# Fitting an antibody to a DUF4189 domain

How does an antibody grip a surface that is partly greasy and partly polar? On this DUF4189 domain-containing protein from Pseudomonadota, a helix and its neighbouring strand and loops mix small hydrophobic side chains with charged groups and exposed backbone. A binder must cover the carbon while leaving the polar atoms with partners.

Target: MTPNYNNTPPPMPQQPAGEWITRWGAIGGNAPKGILGVSTGMPTEQAAIQAALADCRSKGGGSGCKLDISYYNQCAVLVTGNKLYNTSSAATVEQAAAKSLAVCQKADVNCRVHYSACSLPEFVRP

Starting antibody variable domains: VH: QVQLQQSGAELVRPGASVTLSCKASGYTFTNYFMHWVKQTPVHGLEWIGTILAKYDYTAYNQKFKGKAILTAGKSSSTAYMELRSLTSEDSAVYYCTGGPRNTGYWGQGTLVTVSA VL: DVVMTQTPLSLPVSLGDQASISCRSSQSSLYIQGISLLHWYLQKPGQSPNLLIYKVSNRFSGVPDRFSGSGSGTDFTLKISRVEAEDLGVYFCSQSNVDLDTFGGGTKLEIK

Computed backbone of the complex, before any changes:
């Protein structure tokens, strides 16, 4: 049955079935020390960044911990080679990995995905 | 030892399509990008695009979007390039190049001749 | 868009001569972490291109030490200290960025 559009009434409120909410993540670290700090599933960008930097500091990164990437409703990767690293985000881990592997393989050898994660929208019911 | 073995020369009519192949050996094919390059006397070497079979990822030089389609057979370690709607401008030698050292290894080339 | 210009287009030599080939890019293109992805290839008659030098100055496996690369910014040079018959062919430079690989037009090294 299609909705009745001929009488132009205001849309009836529908009982909430749930909603998708934004989730943030971040990757940071202390690259000279080889220390990685990460976060996923955070409600805001600032929460994600702060959690990733705190994770880095808890592992010994100290004042050298810095943000590499923040992302929302997506997946992210860290790719490392022998000397270089980079990060990317995309809709899937596979897409992010291909982007960062393309960057790494142009300049370095032994490029691999060192870390991957997703912070996808969370469905919340009332 | 890394080897890239390309398919043989093609003589094709304008308007047709052709599929070239590049079989890789001596390394884990799916882990590394395979690139395709066109060579003509007029334009020299031109990068067409690349494929990473592990993730079914492709990227193209804008000039070749719609002309070239890159695919791969993971179990056969073979990259493919389809060239569509052939014209005399597509007559060229086509190379595949890739492996663990990016463009350190090249196939032997495939001559495509488009002739009425 | 990056344009790679090689000079000279043709370089006639006698065996044993020193040879120098120039590659100039239209844009300085430092890749991630300050690396220049400037490469040199040799295409011998009837063959595919073969990598000689990668990342400005690094010789690829099996390349004799008479080949050397140098340069920075937009200006790069390939030198051959003593040309041998097996060195004859067409030399190409290339430069990569994140989106595109671009090749120079080539320099033909040939006997006088």
């Amino acid at each position: 049955m299609t909705p009745n559009y001929n009488n132009t009434p205001p849309p009836m409120p529908q009982q909430p079935a749930g909603e998708w909410i934004t989730r943030w993540g971040a990757i940071g670290g202390n690259a000279p020390k080889g220390i990685l700090g990460v976060s996923t599933g955070m409600p805001t960008e600032q929460a994600a960044i702060q959690a990733a930097l705190a994770d880095c500091r808890s592992k010994g990164g100290g004042s050298g911990c810095k943000l590499d990437i923040s992302y929302y409703n997506q997946c992210a990767v860290l790719v490392t080679g022998n000397k270089l690293y980079n990060t990317s985000s995309a809709a899937t881990v596979e897409q992010a990995a291909a982007k960062s592997l393309a960057v790494c393989q142009k300049a370095d050898v032994n490029c691999r995905v060192h870390y991957s994660a997703c912070s996808l929208p969370e469905f919340v019911r009332p | 030892q890394v080897q890239l073995q390309q398919s043989g020369a093609e003589l094709v009519r304008p308007g047709a399509s052709v599929t070239l192949s590049c079989k890789a050996s001596g390394y884990t094919f799916t882990n590394y990008f395979m690139h395709w390059v066109k060579q003509t006397p007029v334009h020299g070497l031109e990068w067409i695009g690349t494929i990473l079979a592990k993730y079914d990822y492709t990227a193209y030089n804008q000039k070749f979007k719609g002309k070239a389609i890159l695919t791969a057979g993971k179990s056969s370690s073979t990259a493919y390039m389809e060239l569509r709607s052939l014209t005399s401008e597509d007559s060229a030698v086509y190379y595949c190049t890739g492996g663990p050292r990016n463009t350190g290894y090249w196939g032997q080339g495939t001559l495509v001749t488009v002739s009425a | 868009d990056v344009v790679m210009t090689q000079t000279p287009l043709s370089l006639p030599v006698s065996l044993g001569d020193q040879a120098s080939i120039s590659c100039r890019s239209s844009q300085s293109s430092l890749y991630i972490q300050g690396i220049s992805l400037l490469h040199w290839y040799l295409q011998k008659p009837g063959q595919s291109p073969n990598l000689l030098i990668y990342k400005v100055s690094n010789r690829f496996s099996g390349v004799p030490d008479r080949f050397s690369g140098s340069g920075s910014g937009t200006d790069f040079t390939l030198k051959i200290s003593r040309v041998e018959a097996e060195d004859l062919g067409v030399y190409f430079c290339s430069q990569s960025n994140v989106d595109l690989d671009t090749f120079g037009g080539g320099t033909k090294l040939e006997i006088k």

Numbering is sequential along each chain. All structures and outcomes are computed predictions rather than measurements. Each trial edits the best design so far, called the template.

## Light L37Y

Is the light L37Y variant predicted to be a stronger binder than the template, or a weaker one? Much weaker. Light Leu37, in CDR-L1, rests against target Lys106 and Ala107. With tyrosine, no reliable complex emerges, perhaps because the rigid ring needs more room.

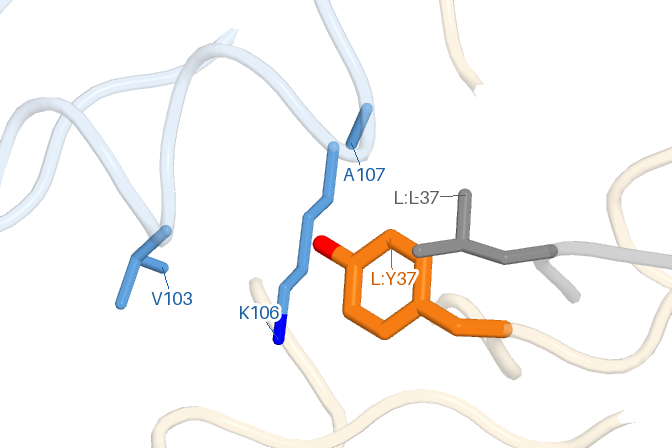
Light L37Y beside target Val103, Lys106 and Ala107, with the old side chain gray, the new one orange and the target's residues blue. Each close-up shows one of several predicted models, with close polar atoms joined by dashes; the text counts only contacts that most of the models share.

## Heavy Y32F

How does heavy Y32F alter the modelled interaction? It enhances it. This CDR-H1 residue only grazes target Gln105 with or without its hydroxyl, so the contacts do not explain the gain. Heavy Phe32 joins the template.

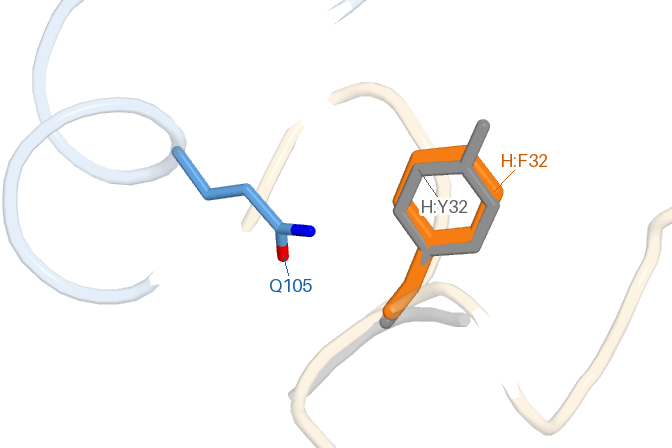
Heavy Y32F near target Gln105.

## Light Y31R

Is light Y31R predicted to strengthen or weaken binding? To weaken it. The CDR-L1 tyrosine lies against target Val103 and Lys106, whereas arginine finds no stable contact. A flexible cation is probably a poor cover for a valine beside a lysine.

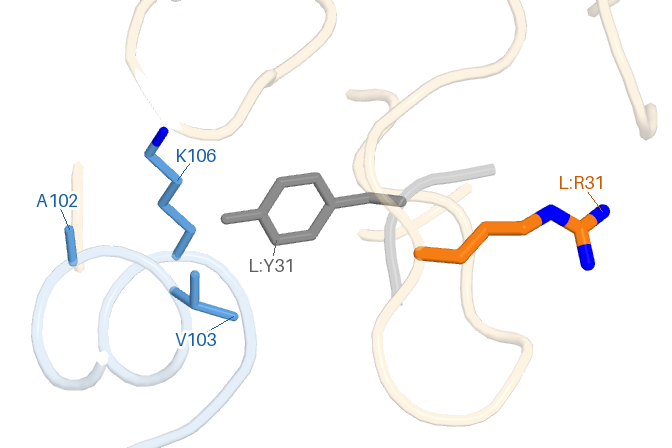
Light Y31R with target Ala102, Val103 and Lys106.

## Heavy Y55R and R101L

Following heavy Y55R and R101L, how does predicted binding compare with the template's? It is far worse. Heavy Tyr55 in CDR-H2 covers target Glu94 and Ala97, and heavy Arg101 in CDR-H3 meets target Val109. Arginine near glutamate and leucine near valine sound compatible, yet the variant has no dependable placement. Either edit could be responsible.

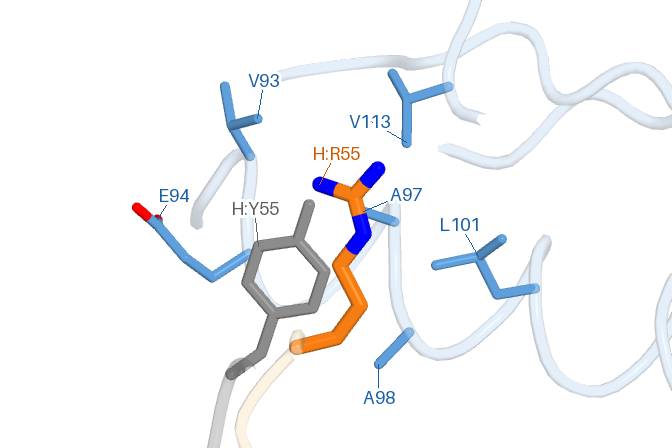
Heavy Y55R, laid onto the earlier design's pose, near target Glu94, Ala97, Ala98 and Leu101.

## Light D99M

What is the verdict on light D99M? Very unfavourable, with much weaker predicted binding. Light Asp99 in CDR-L3 merely brushes target Lys106. Methionine reaches target Ala102, but light Tyr31 loses its contact with Lys106, and light Gln33 parts from target Leu84. The added bulk or missing charge may unsettle neighbouring CDR-L1.

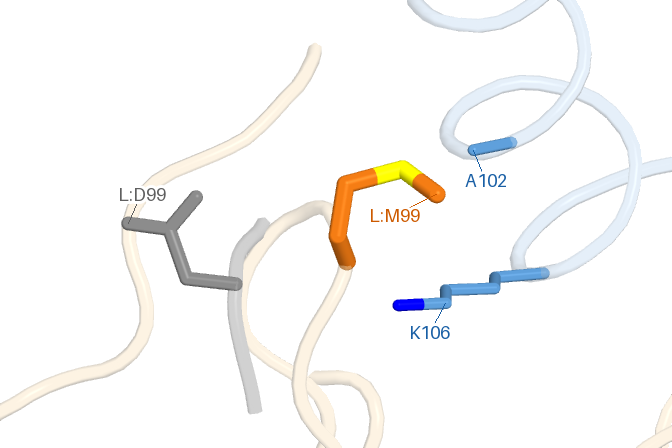
Light D99M with target Ala102 and Lys106.

## Light Y31F

Is the light Y31F variant expected to bind more strongly or more weakly? Neither; it is about equivalent, and the template keeps tyrosine. Both rings lie against target Val103 and Lys106. Together with the arginine result, this suggests that the ring matters and the hydroxyl is dispensable.

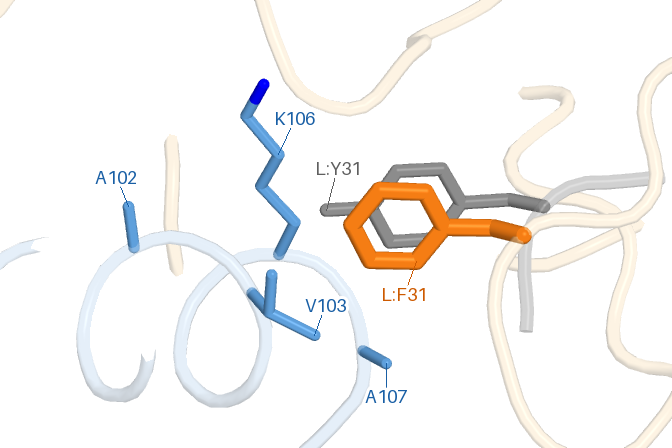
Light Y31F with target Ala102, Val103, Lys106 and Ala107.

## Light L37R and D101K

How do light L37R and D101K alter the modelled interaction? They greatly diminish it. In the template, light Leu37 touches target Lys106 and Ala107, while light Asp101 in CDR-L3 forms a salt bridge to that lysine. The variant yields no trustworthy complex. Repulsion between the new positive charges and Lys106 is plausible, though the edits' effects cannot be separated.

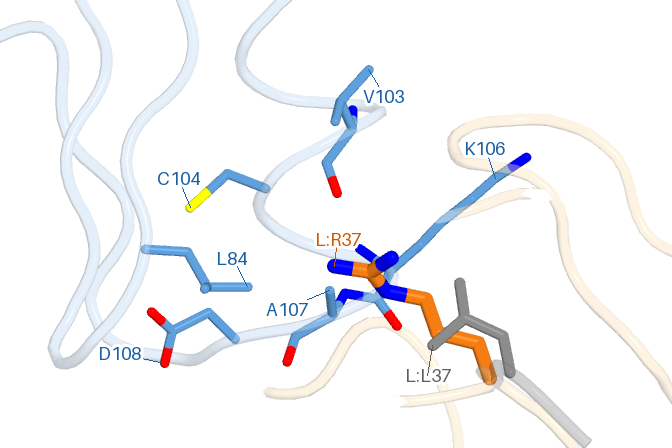
Light L37R, laid onto the earlier design's pose, near target Lys106, Ala107 and Asp108.

## Heavy N31Y and light I32Y

Are heavy N31Y and light I32Y predicted to strengthen or weaken binding? To weaken it. Heavy residue 31 in CDR-H1 keeps its backbone hydrogen bond to target Gln105. In CDR-L1, light Tyr32 retains isoleucine's contact with target Val103, adds packing against Tyr85 and Asn86, and hydrogen-bonds to the Tyr85 backbone. These richer contacts leave the decline unexplained, and neither edit can be singled out.

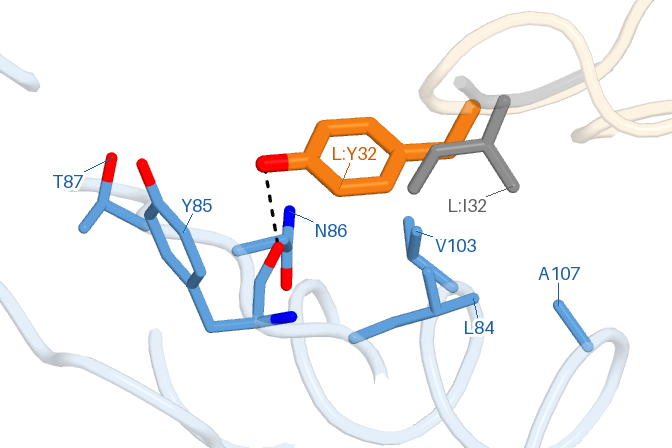
Light I32Y with target Leu84, Tyr85, Asn86 and Val103.

## Heavy Y57I

Following heavy Y57I, how does predicted binding compare with the template's? It is worse. Tyrosine and isoleucine both lean on target Ala98 from CDR-H2, so no lost contact accounts for this. Isoleucine's branching next to the backbone may fit awkwardly.

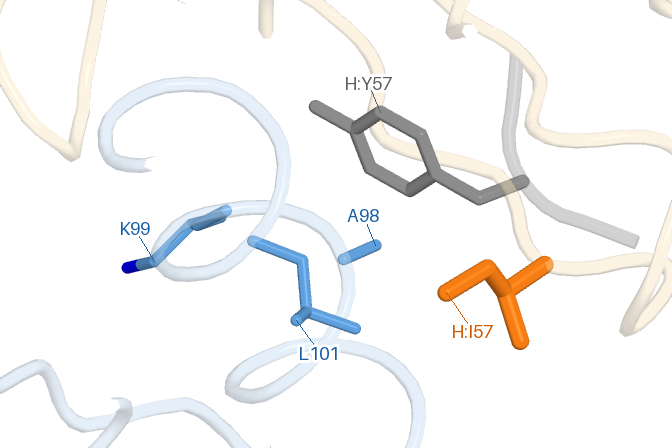
Heavy Y57I with target Ala98, Lys99 and Leu101.

## Heavy Y57S

What is the verdict on heavy Y57S? Favourable: predicted binding improves. Serine hardly reaches target Ala98, so the ring's contact appears expendable. A small polar residue may let the loop settle more comfortably than tyrosine or isoleucine does. Heavy Ser57 enters the template.

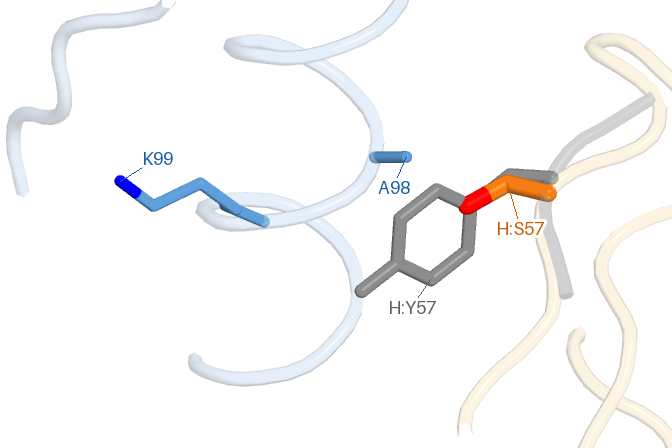
Heavy Y57S near target Ala98 and Lys99.

## Heavy F32E and light D101N

Is the variant with heavy F32E and light D101N predicted to be a stronger binder or a weaker one? Far weaker. One edit puts a charge in place of the ring skimming target Gln105; the other neutralises the salt-bridge partner of target Lys106. No convincing binding arrangement remains, and either change might be enough to cause that.

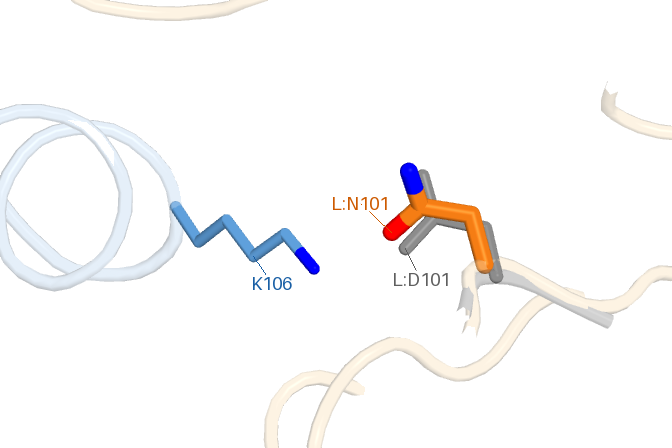
Light D101N, laid onto the earlier design's pose, near target Lys106.

## Heavy N31S and N102Y

How do heavy N31S and N102Y alter the modelled interaction? They enhance it, and both pass into the template. Heavy Ser31 preserves the backbone hydrogen bond to target Gln105. In CDR-H3, heavy Tyr102 contacts target Lys106 as asparagine does, possibly offering the lysine's carbon chain a broader surface. Light Gln33 also gains packing against target Tyr85. The credit belongs to the pair.

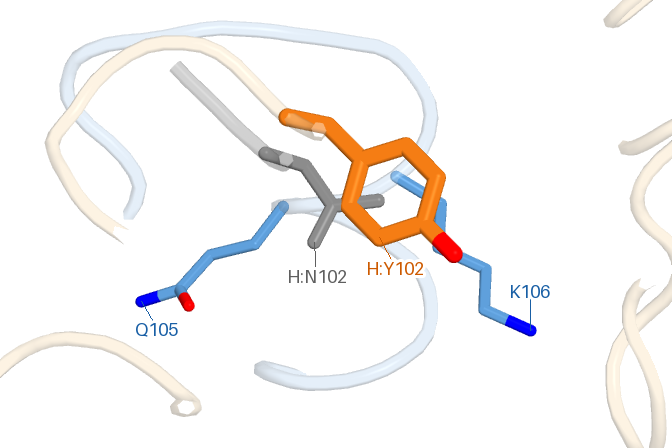
Heavy N102Y with target Gln105 and Lys106.

## Light I32F and L37Q

Are light I32F and L37Q predicted to strengthen or weaken binding? To weaken it sharply. Light residue 32 keeps target Val103 but loses Leu84, and light residue 37 keeps target Ala107 but loses Lys106. Light Tyr31 also leaves Ala107, and light Gln33 stops packing against target Leu84 and Tyr85. Together, the edits seem to loosen much of CDR-L1.

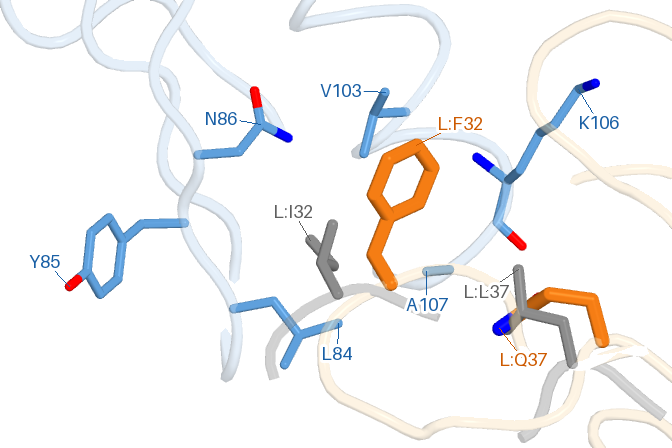
Light I32F and L37Q with target Leu84, Tyr85, Val103, Lys106 and Ala107.

## Heavy F32S

Following heavy F32S, how does predicted binding compare with the template's? It is much worse, with no reliable placement on the target. Heavy Phe32 scarcely meets target Gln105, so its role is probably internal. A ring, which both serine and glutamate lack, may brace CDR-H1 so that its neighbours can hydrogen-bond to Gln105.

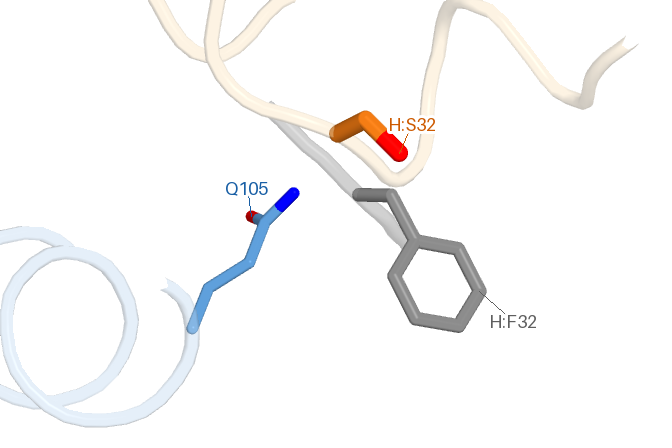
Heavy F32S near target Gln105.

## What this target wants

The best design carries heavy N31S, Y32F, Y57S and N102Y. It has a confidently modelled interface and is predicted to bind far better than the starting antibody.

Final sequence: VH: QVQLQQSGAELVRPGASVTLSCKASGYTFTSFFMHWVKQTPVHGLEWIGTILAKYDSTAYNQKFKGKAILTAGKSSSTAYMELRSLTSEDSAVYYCTGGPRYTGYWGQGTLVTVSA VL: DVVMTQTPLSLPVSLGDQASISCRSSQSSLYIQGISLLHWYLQKPGQSPNLLIYKVSNRFSGVPDRFSGSGSGTDFTLKISRVEAEDLGVYFCSQSNVDLDTFGGGTKLEIK

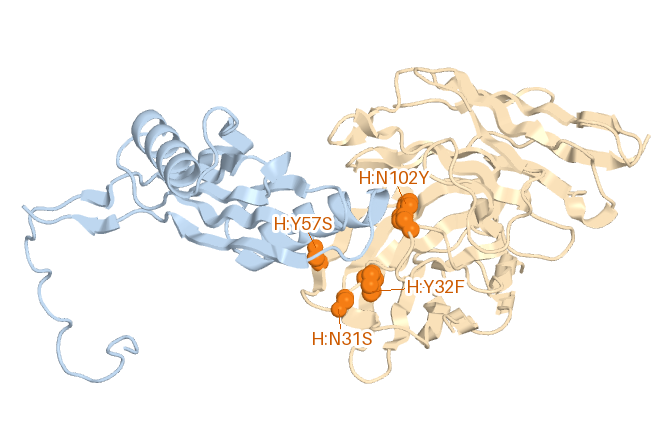
The final complex, with the target pale blue, the binder pale orange and side chains that differ from the start as orange spheres.

Around target Lys106, the predictions favor carbon against its stem and a negative charge at its tip. An aromatic at light 31, light Leu37 and heavy Tyr102 supply the packing, and light Asp101 the salt bridge. Light Ile32 and Ile35 cover target Leu84, while light Gln33 and Lys55 hydrogen-bond to the target backbone.

Along the helix, the favored design keeps heavy Phe33, Leu52 and Tyr55 as hydrophobic cover, with the backbone of heavy 31 and 33 bonding to target Gln105. The predictions also prefer phenylalanine at heavy 32, serine at heavy 57 and aspartate over methionine at light 99, although all three barely reach the target.

They argue against new positive charges near Lys106, tyrosine at light 37 and loss of the ring at heavy 32. Variants with an aromatic at light 32 also fare worse, though that change is only tested in pairs.